Biochemist: What is the target, and where does the binder sit?

Structural biologist: It is a Nudix hydrolase domain-containing protein from Pseudomonadota, possibly just one domain of it. A 74-residue minibinder lays its first strand along a target strand and rests its second helix alongside. Every structure and binding effect we discuss is computed, not measured.

Biochemist: The target sequence is MHNQAICEAHPASQGEREVVAAILTHLGRVGLFRRSARVTGDVGYWHCITGFLPVAADPLKHAILEIWEETNIAESRLELSKRTILDLKSEDGKLWRVHAFHFQSQVDAVHLNWENDACCWVQVEQIGALATVSWFEKVLEALLVI

The starting binder is QKSLVMTLRDPGINVTLRDGPPVLTRRFATEGRSAEEVKAELEAYAAKLGEEHRAMMEELIPVIIGELEEENAQ

How do they meet?

Structural biologist: The backbone of binder L4 and M6 pairs with target D117 and C119. The binder's helix covers target W46, C120, V122 and L130, with salt bridges to target R34 and R29.

Biochemist: The first step is S3W/E67Q. What happens?

Structural biologist: The pair is predicted to stabilize the complex, becoming the best design so far. On the binder's first strand, S3 touches only target D117, whereas W3 also covers H111 and L112 and hydrogen-bonds to the L112 backbone. On the helix, Q67 gives up the salt bridge to target R29 but keeps its other contacts. The broad indole plausibly helps, though this step cannot separate the mutations.

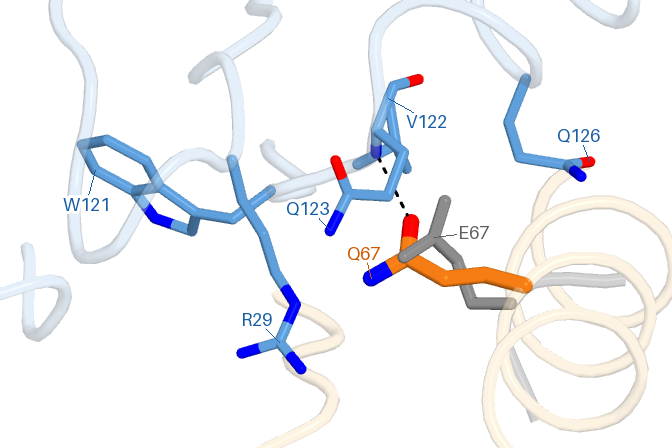
E67Q beside target R29, W121, V122, Q123 and Q126, with the old side chain gray, the new one orange and target residues blue. In every panel, a dashed line is a polar contact in that particular model; the discussion ignores those that don't recur across predictions.

Biochemist: Building on that, what about T7K/E59S?

Structural biologist: The prediction is strong destabilization. Binder T7 lies against target D108, while E59, on the helix, forms a salt bridge with target R34 and hydrogen-bonds to W46. Serine lacks that charge and reach, but the variant has no reliable placement, so its contacts are unknown.

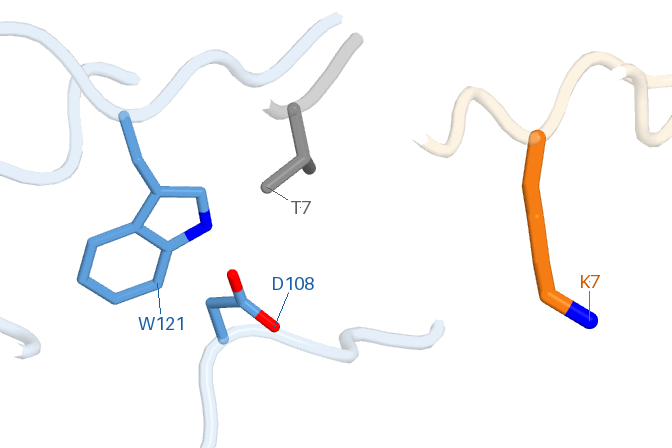
T7K near target D108 and W121, with the variant overlaid on the earlier pose.

Biochemist: And V5P/E70D?

Structural biologist: These are predicted to destabilize the complex greatly. Binder V5 nestles against target V110, L112 and C119; proline makes no lasting contact, and the binder shifts. D70 retains the helix's hydrogen bond to target Q126. I suspect the proline, which lacks a backbone NH and suits strands poorly.

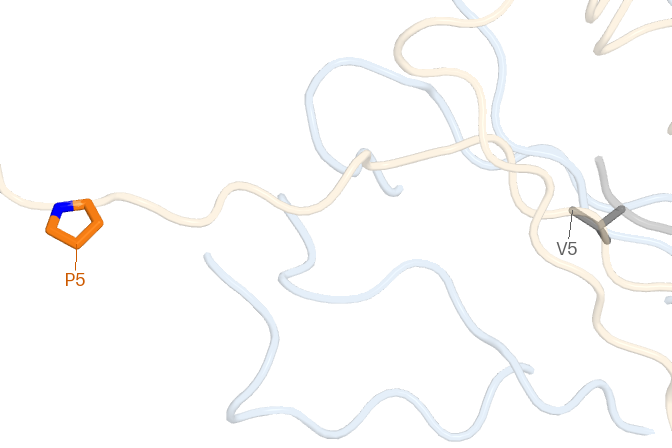
V5P, with the old binder overlaid on the new pose and no target residue close enough to draw.

Biochemist: What does L4V do alone?

Structural biologist: A large predicted destabilization follows. Valine preserves the backbone pairing with target D117 and C119, although binder Q1 loses hydrogen bonds to the target's W114 and N116 backbone. Branching next to the backbone may disturb how the strand sits, but the contacts don't settle it.

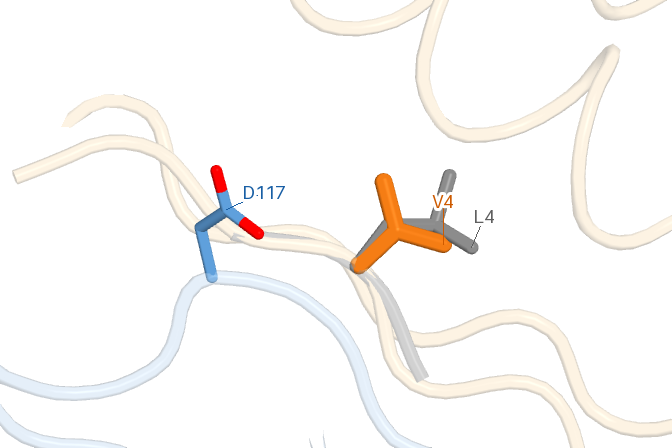
L4V beside target D117.

Biochemist: How about W3N?

Structural biologist: It is predicted to destabilize the complex sharply. Asparagine still meets target L112 and D117, but loses the packing on H111 and the hydrogen bond to the L112 backbone. This isolates binder position 3 and suggests that the large ring matters.

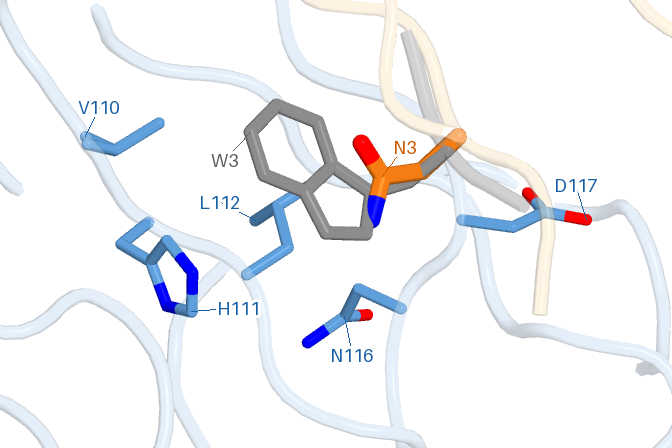
W3N among target V110, H111, L112, N116 and D117.

Biochemist: What comes of P11G/G12A?

Structural biologist: Together they are predicted to stabilize the complex, giving a new best design so far. These positions, where a loop enters the binder's second strand, have no persistent target contact before or after. Elsewhere, binder R9 gains packing on target D108, and binder L60 on target L130. The turn may settle more comfortably, but that is inference.

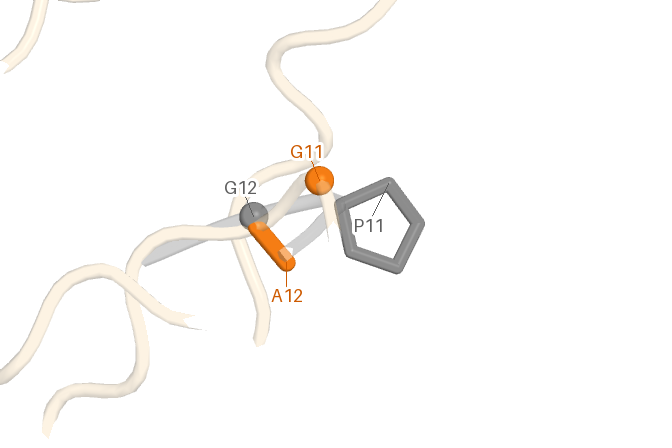
P11G and G12A, with no target residue close enough to draw.

Biochemist: With those carried forward, what about L4F/Q67L?

Structural biologist: The complex is predicted to be much less stable. Binder F4 keeps the strand pairing. L67 lies against target R29, Q123 and Q126, but cannot make glutamine's hydrogen bond to the Q123 backbone. That polar patch may suit an amide better, though both mutations remain suspects.

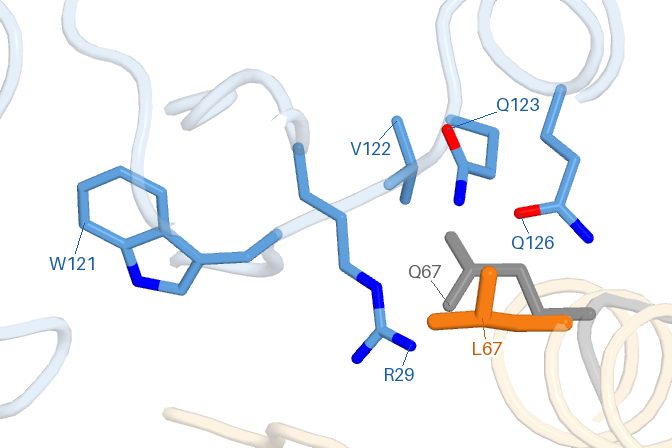
Q67L among target R29, W121, V122, Q123 and Q126.

Biochemist: And Q1H/W3S?

Structural biologist: Destabilization is predicted. At the binder's tip, H1 keeps glutamine's contact with target W114 and adds R38. Serine at position 3, like asparagine, loses target H111 and the hydrogen bond to L112, which probably outweighs that addition.

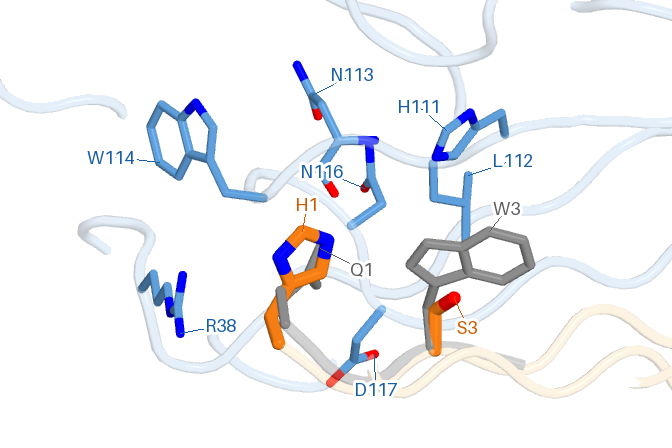
Q1H and W3S near target R38, H111, L112, N113, W114, N116 and D117.

Biochemist: How does R9F/E59F fare?

Structural biologist: It is predicted to destabilize the complex severely. Binder R9 loses its salt bridge to target D108, with F9 lying against H26 and L27 instead. Binder F59 still covers target W46 and L130, but without the R34 salt bridge or W46 hydrogen bond. Nonpolar contact seems a poor substitute for these charge pairs.

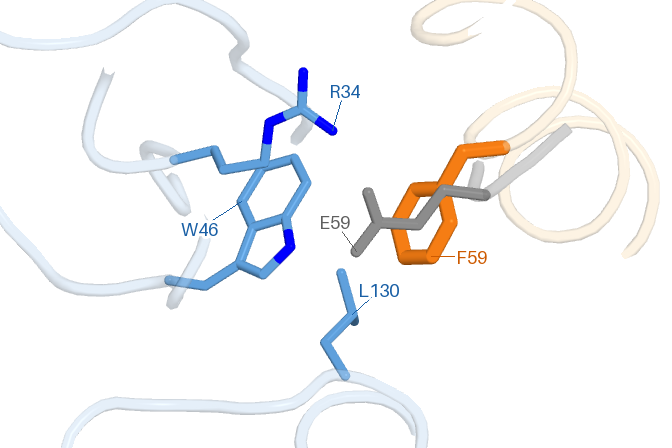
E59F beside target R34, W46 and L130.

Biochemist: What about W3A/V5F?

Structural biologist: Strong destabilization is predicted, and the binder cannot be placed with confidence. Alanine removes the ring that covers target H111 and L112, while phenylalanine may crowd valine's space by target V110 and C119. Either could be responsible.

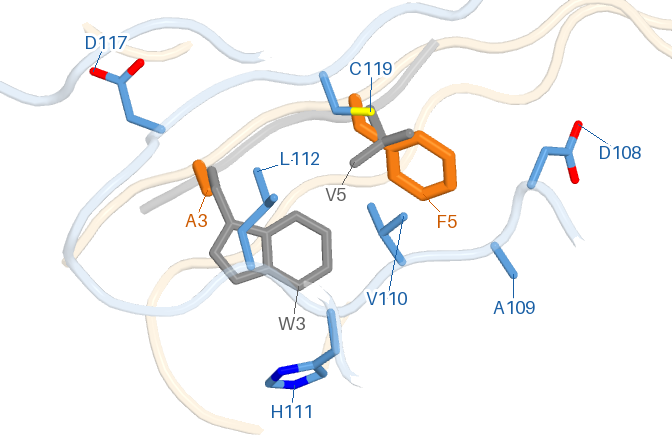
V5F and W3A near target D108, A109, V110, H111, L112, D117 and C119.

Biochemist: And Q1V/V63H?

Structural biologist: This pair is also predicted to destabilize the complex greatly. Binder Q1 rests on target W114, and V63, on the helix, against target L130. A larger, polar histidine may fit badly beside that leucine, but the new pose is too uncertain to tell.

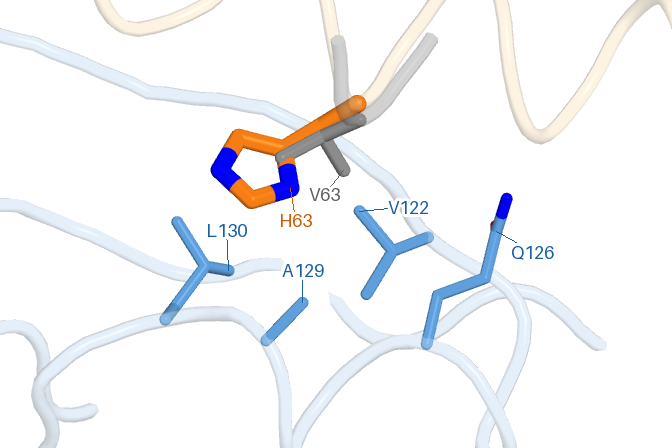
V63H near target V122, Q126, A129 and L130.

Biochemist: What does V5I do by itself?

Structural biologist: Though it adds just one carbon, the predicted destabilization is large. Binder I5 keeps target V110 and C119 but loses L112. With the proline and phenylalanine variants, that suggests a site closely fitted to valine.

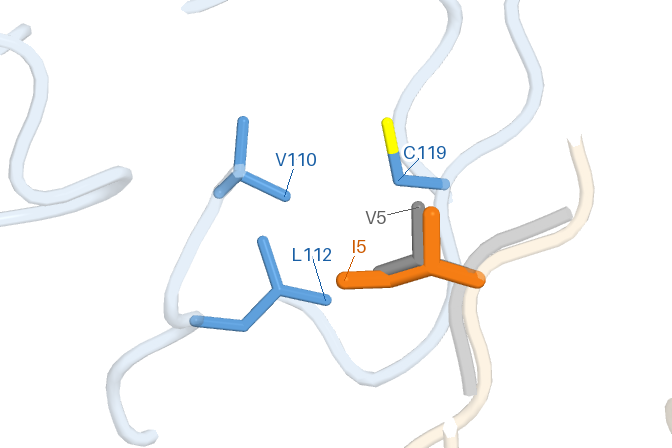
V5I beside target V110, L112 and C119.

Biochemist: Next is T7K/R9H. What is the outcome?

Structural biologist: They are predicted to destabilize the complex. Binder position 7 trades packing on target W121 for a lysine salt bridge to D108, while H9 offers D108 only a hydrogen bond in place of arginine's salt bridge. Moving the positive charge along the strand apparently doesn't compensate.

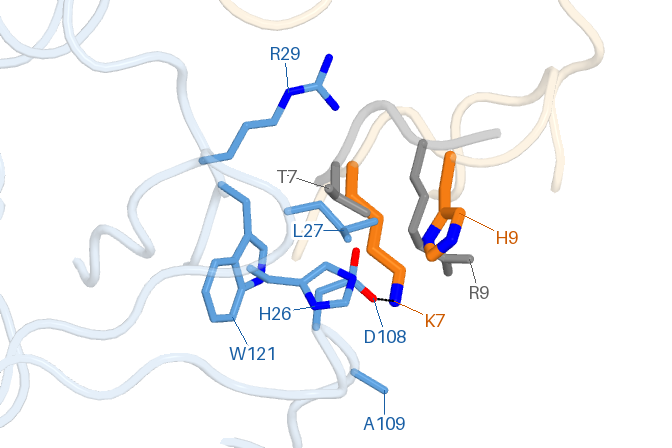
R9H and T7K near target H26, L27, R29, D108, A109 and W121.

Biochemist: How about L4F/I64L?

Structural biologist: Predicted stability is essentially unchanged, so the best design so far stays. Binder F4 maintains the backbone pairing, and helix position 64 goes from grazing target C120 to grazing V122. Phenylalanine seems tolerable at position 4, which points toward Q67L as the trouble in the earlier pair. Binder V5 also loses target L112 here, so that contact alone may not explain V5I.

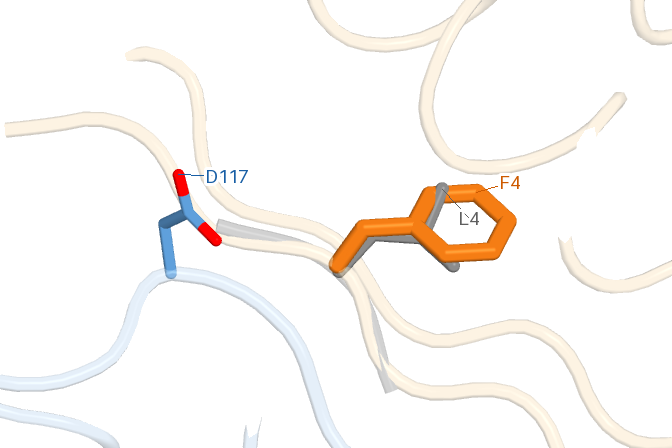
L4F beside target D117.

Biochemist: And M56T?

Structural biologist: This mutation is predicted to stabilize the complex and joins the best design so far. On the binder's helix, methionine leans on target D117; threonine instead packs against target R34 and hydrogen-bonds to it. A small hydroxyl side chain probably suits this charged patch better. Binder V63 also gains contact with target V122.

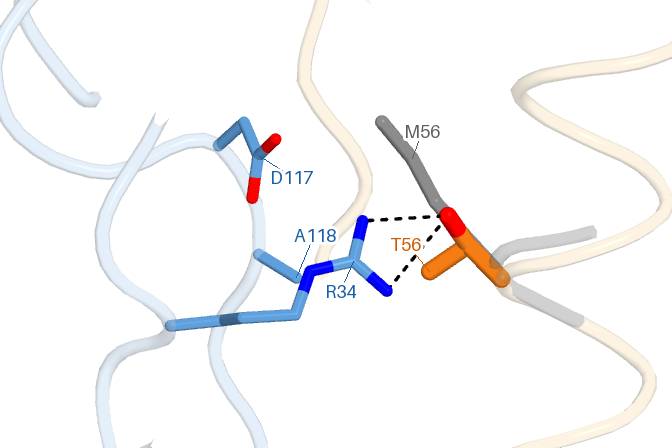
M56T beside target R34, D117 and A118.

Biochemist: From there, what does Q1N/R18F give?

Structural biologist: A much less stable complex is predicted. Binder position 1 exchanges packing on target N113 for a hydrogen bond to R38. On the second strand, F18 packs against target H111, which arginine only brushes. However, binder W3 and V5 lose their hydrogen bond and packing, respectively, with target L112, so the new contacts may unsettle the first strand.

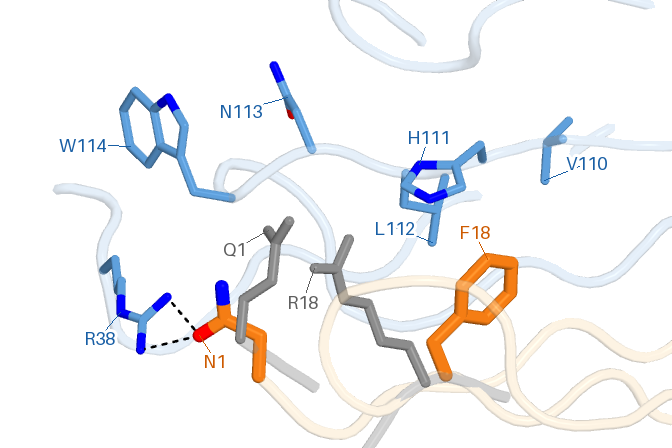
Q1N and R18F near target R38, V110, H111, L112, N113 and W114.

Biochemist: What about L4I/V63E?

Structural biologist: They are predicted to destabilize the complex heavily, leaving no dependable pose. Isoleucine branches next to the paired backbone, as valine does at binder position 4. Glutamate brings a charge to where binder V63 meets nonpolar target V122 and L130. Both are plausible causes.

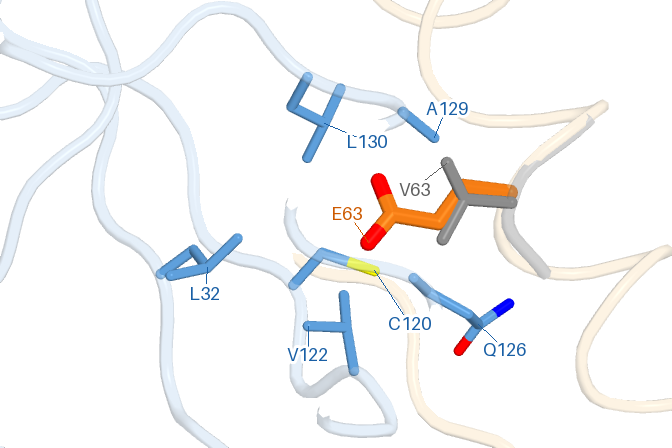
V63E near target L32, C120, V122, Q126, A129 and L130, with the variant overlaid on the earlier pose.

Biochemist: And V5I/E71P?

Structural biologist: The predicted effect is destabilizing. Binder I5 again misses target L112, and P71 removes the salt bridge to target R29 near the helix's end. The penalty is milder than for V5I alone, but the parent design differs, so proline cannot be credited.

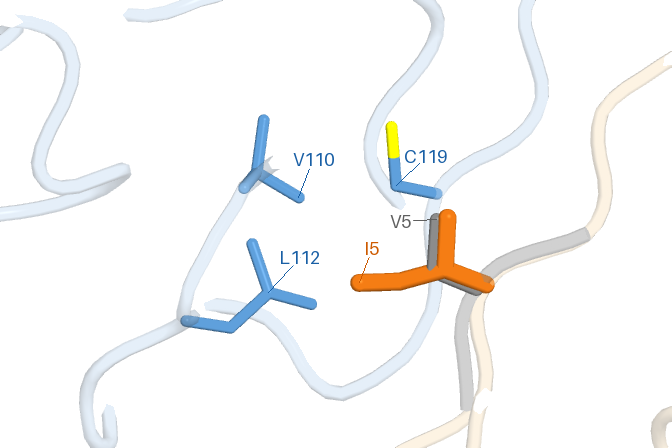
V5I against target V110, L112 and C119.

Biochemist: What happens with E59H?

Structural biologist: Alone, it is predicted to destabilize the complex greatly. Binder H59 keeps the packing on target W46 and L130 but loses the R34 salt bridge and W46 hydrogen bond. As the serine and phenylalanine variants also suggest, the carboxylate appears to be what counts.

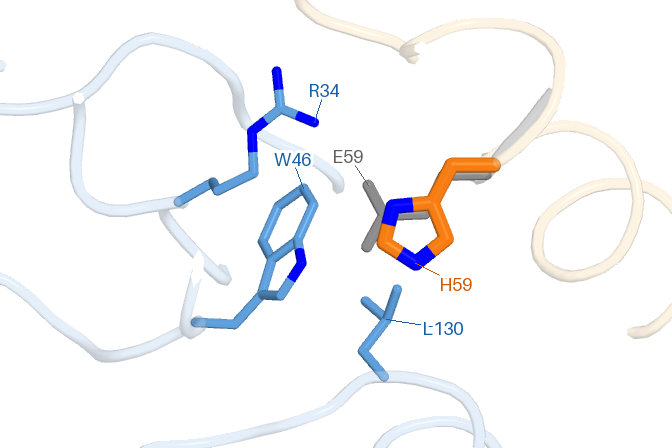
E59H beside target R34, W46 and L130.

Biochemist: Which design is best overall?

Structural biologist: The one carrying S3W/P11G/G12A/M56T/E67Q. Its complex is predicted to be far more stable than the starting one, with a confidently modelled interface.

Its sequence is QKWLVMTLRDGAINVTLRDGPPVLTRRFATEGRSAEEVKAELEAYAAKLGEEHRATMEELIPVIIGQLEEENAQ

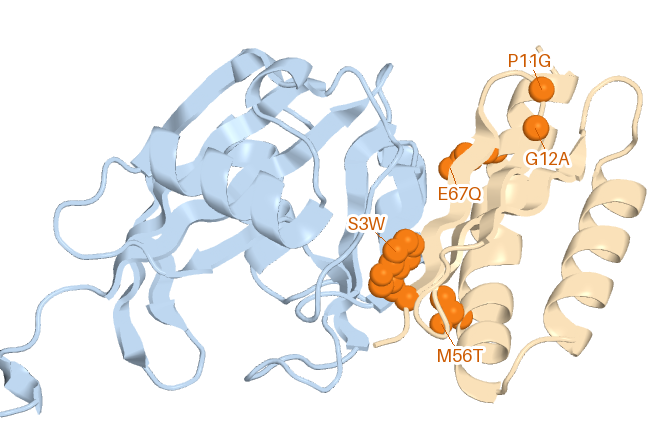
The whole final complex, with the target pale blue, the binder pale orange and side chains that differ from the start as orange spheres.

Biochemist: So what does this target want from a binder?

Structural biologist: The predictions favor a strand paired with target D117 and C119. It carries tryptophan at binder position 3 over target H111 and L112, valine at 5 against V110, L112 and C119, and arginine at 9 facing D108. Position 4 takes leucine, or apparently phenylalanine.

On the helix, they favor threonine at 56 and glutamate at 59, both engaging target R34. Nonpolar L60 and V63 cover the target's C120, V122 and L130 patch, with Q67 and E71 near target R29, although those four are never changed singly. Glycine at 11 with alanine at 12 seems to help indirectly.

They argue against shrinking binder W3, replacing V5, putting valine at 4 or removing the carboxylate at 59. Less certainly, since the evidence comes from paired mutations, they disfavor polar side chains at 63, leucine at 67 and loss of the arginine at 9.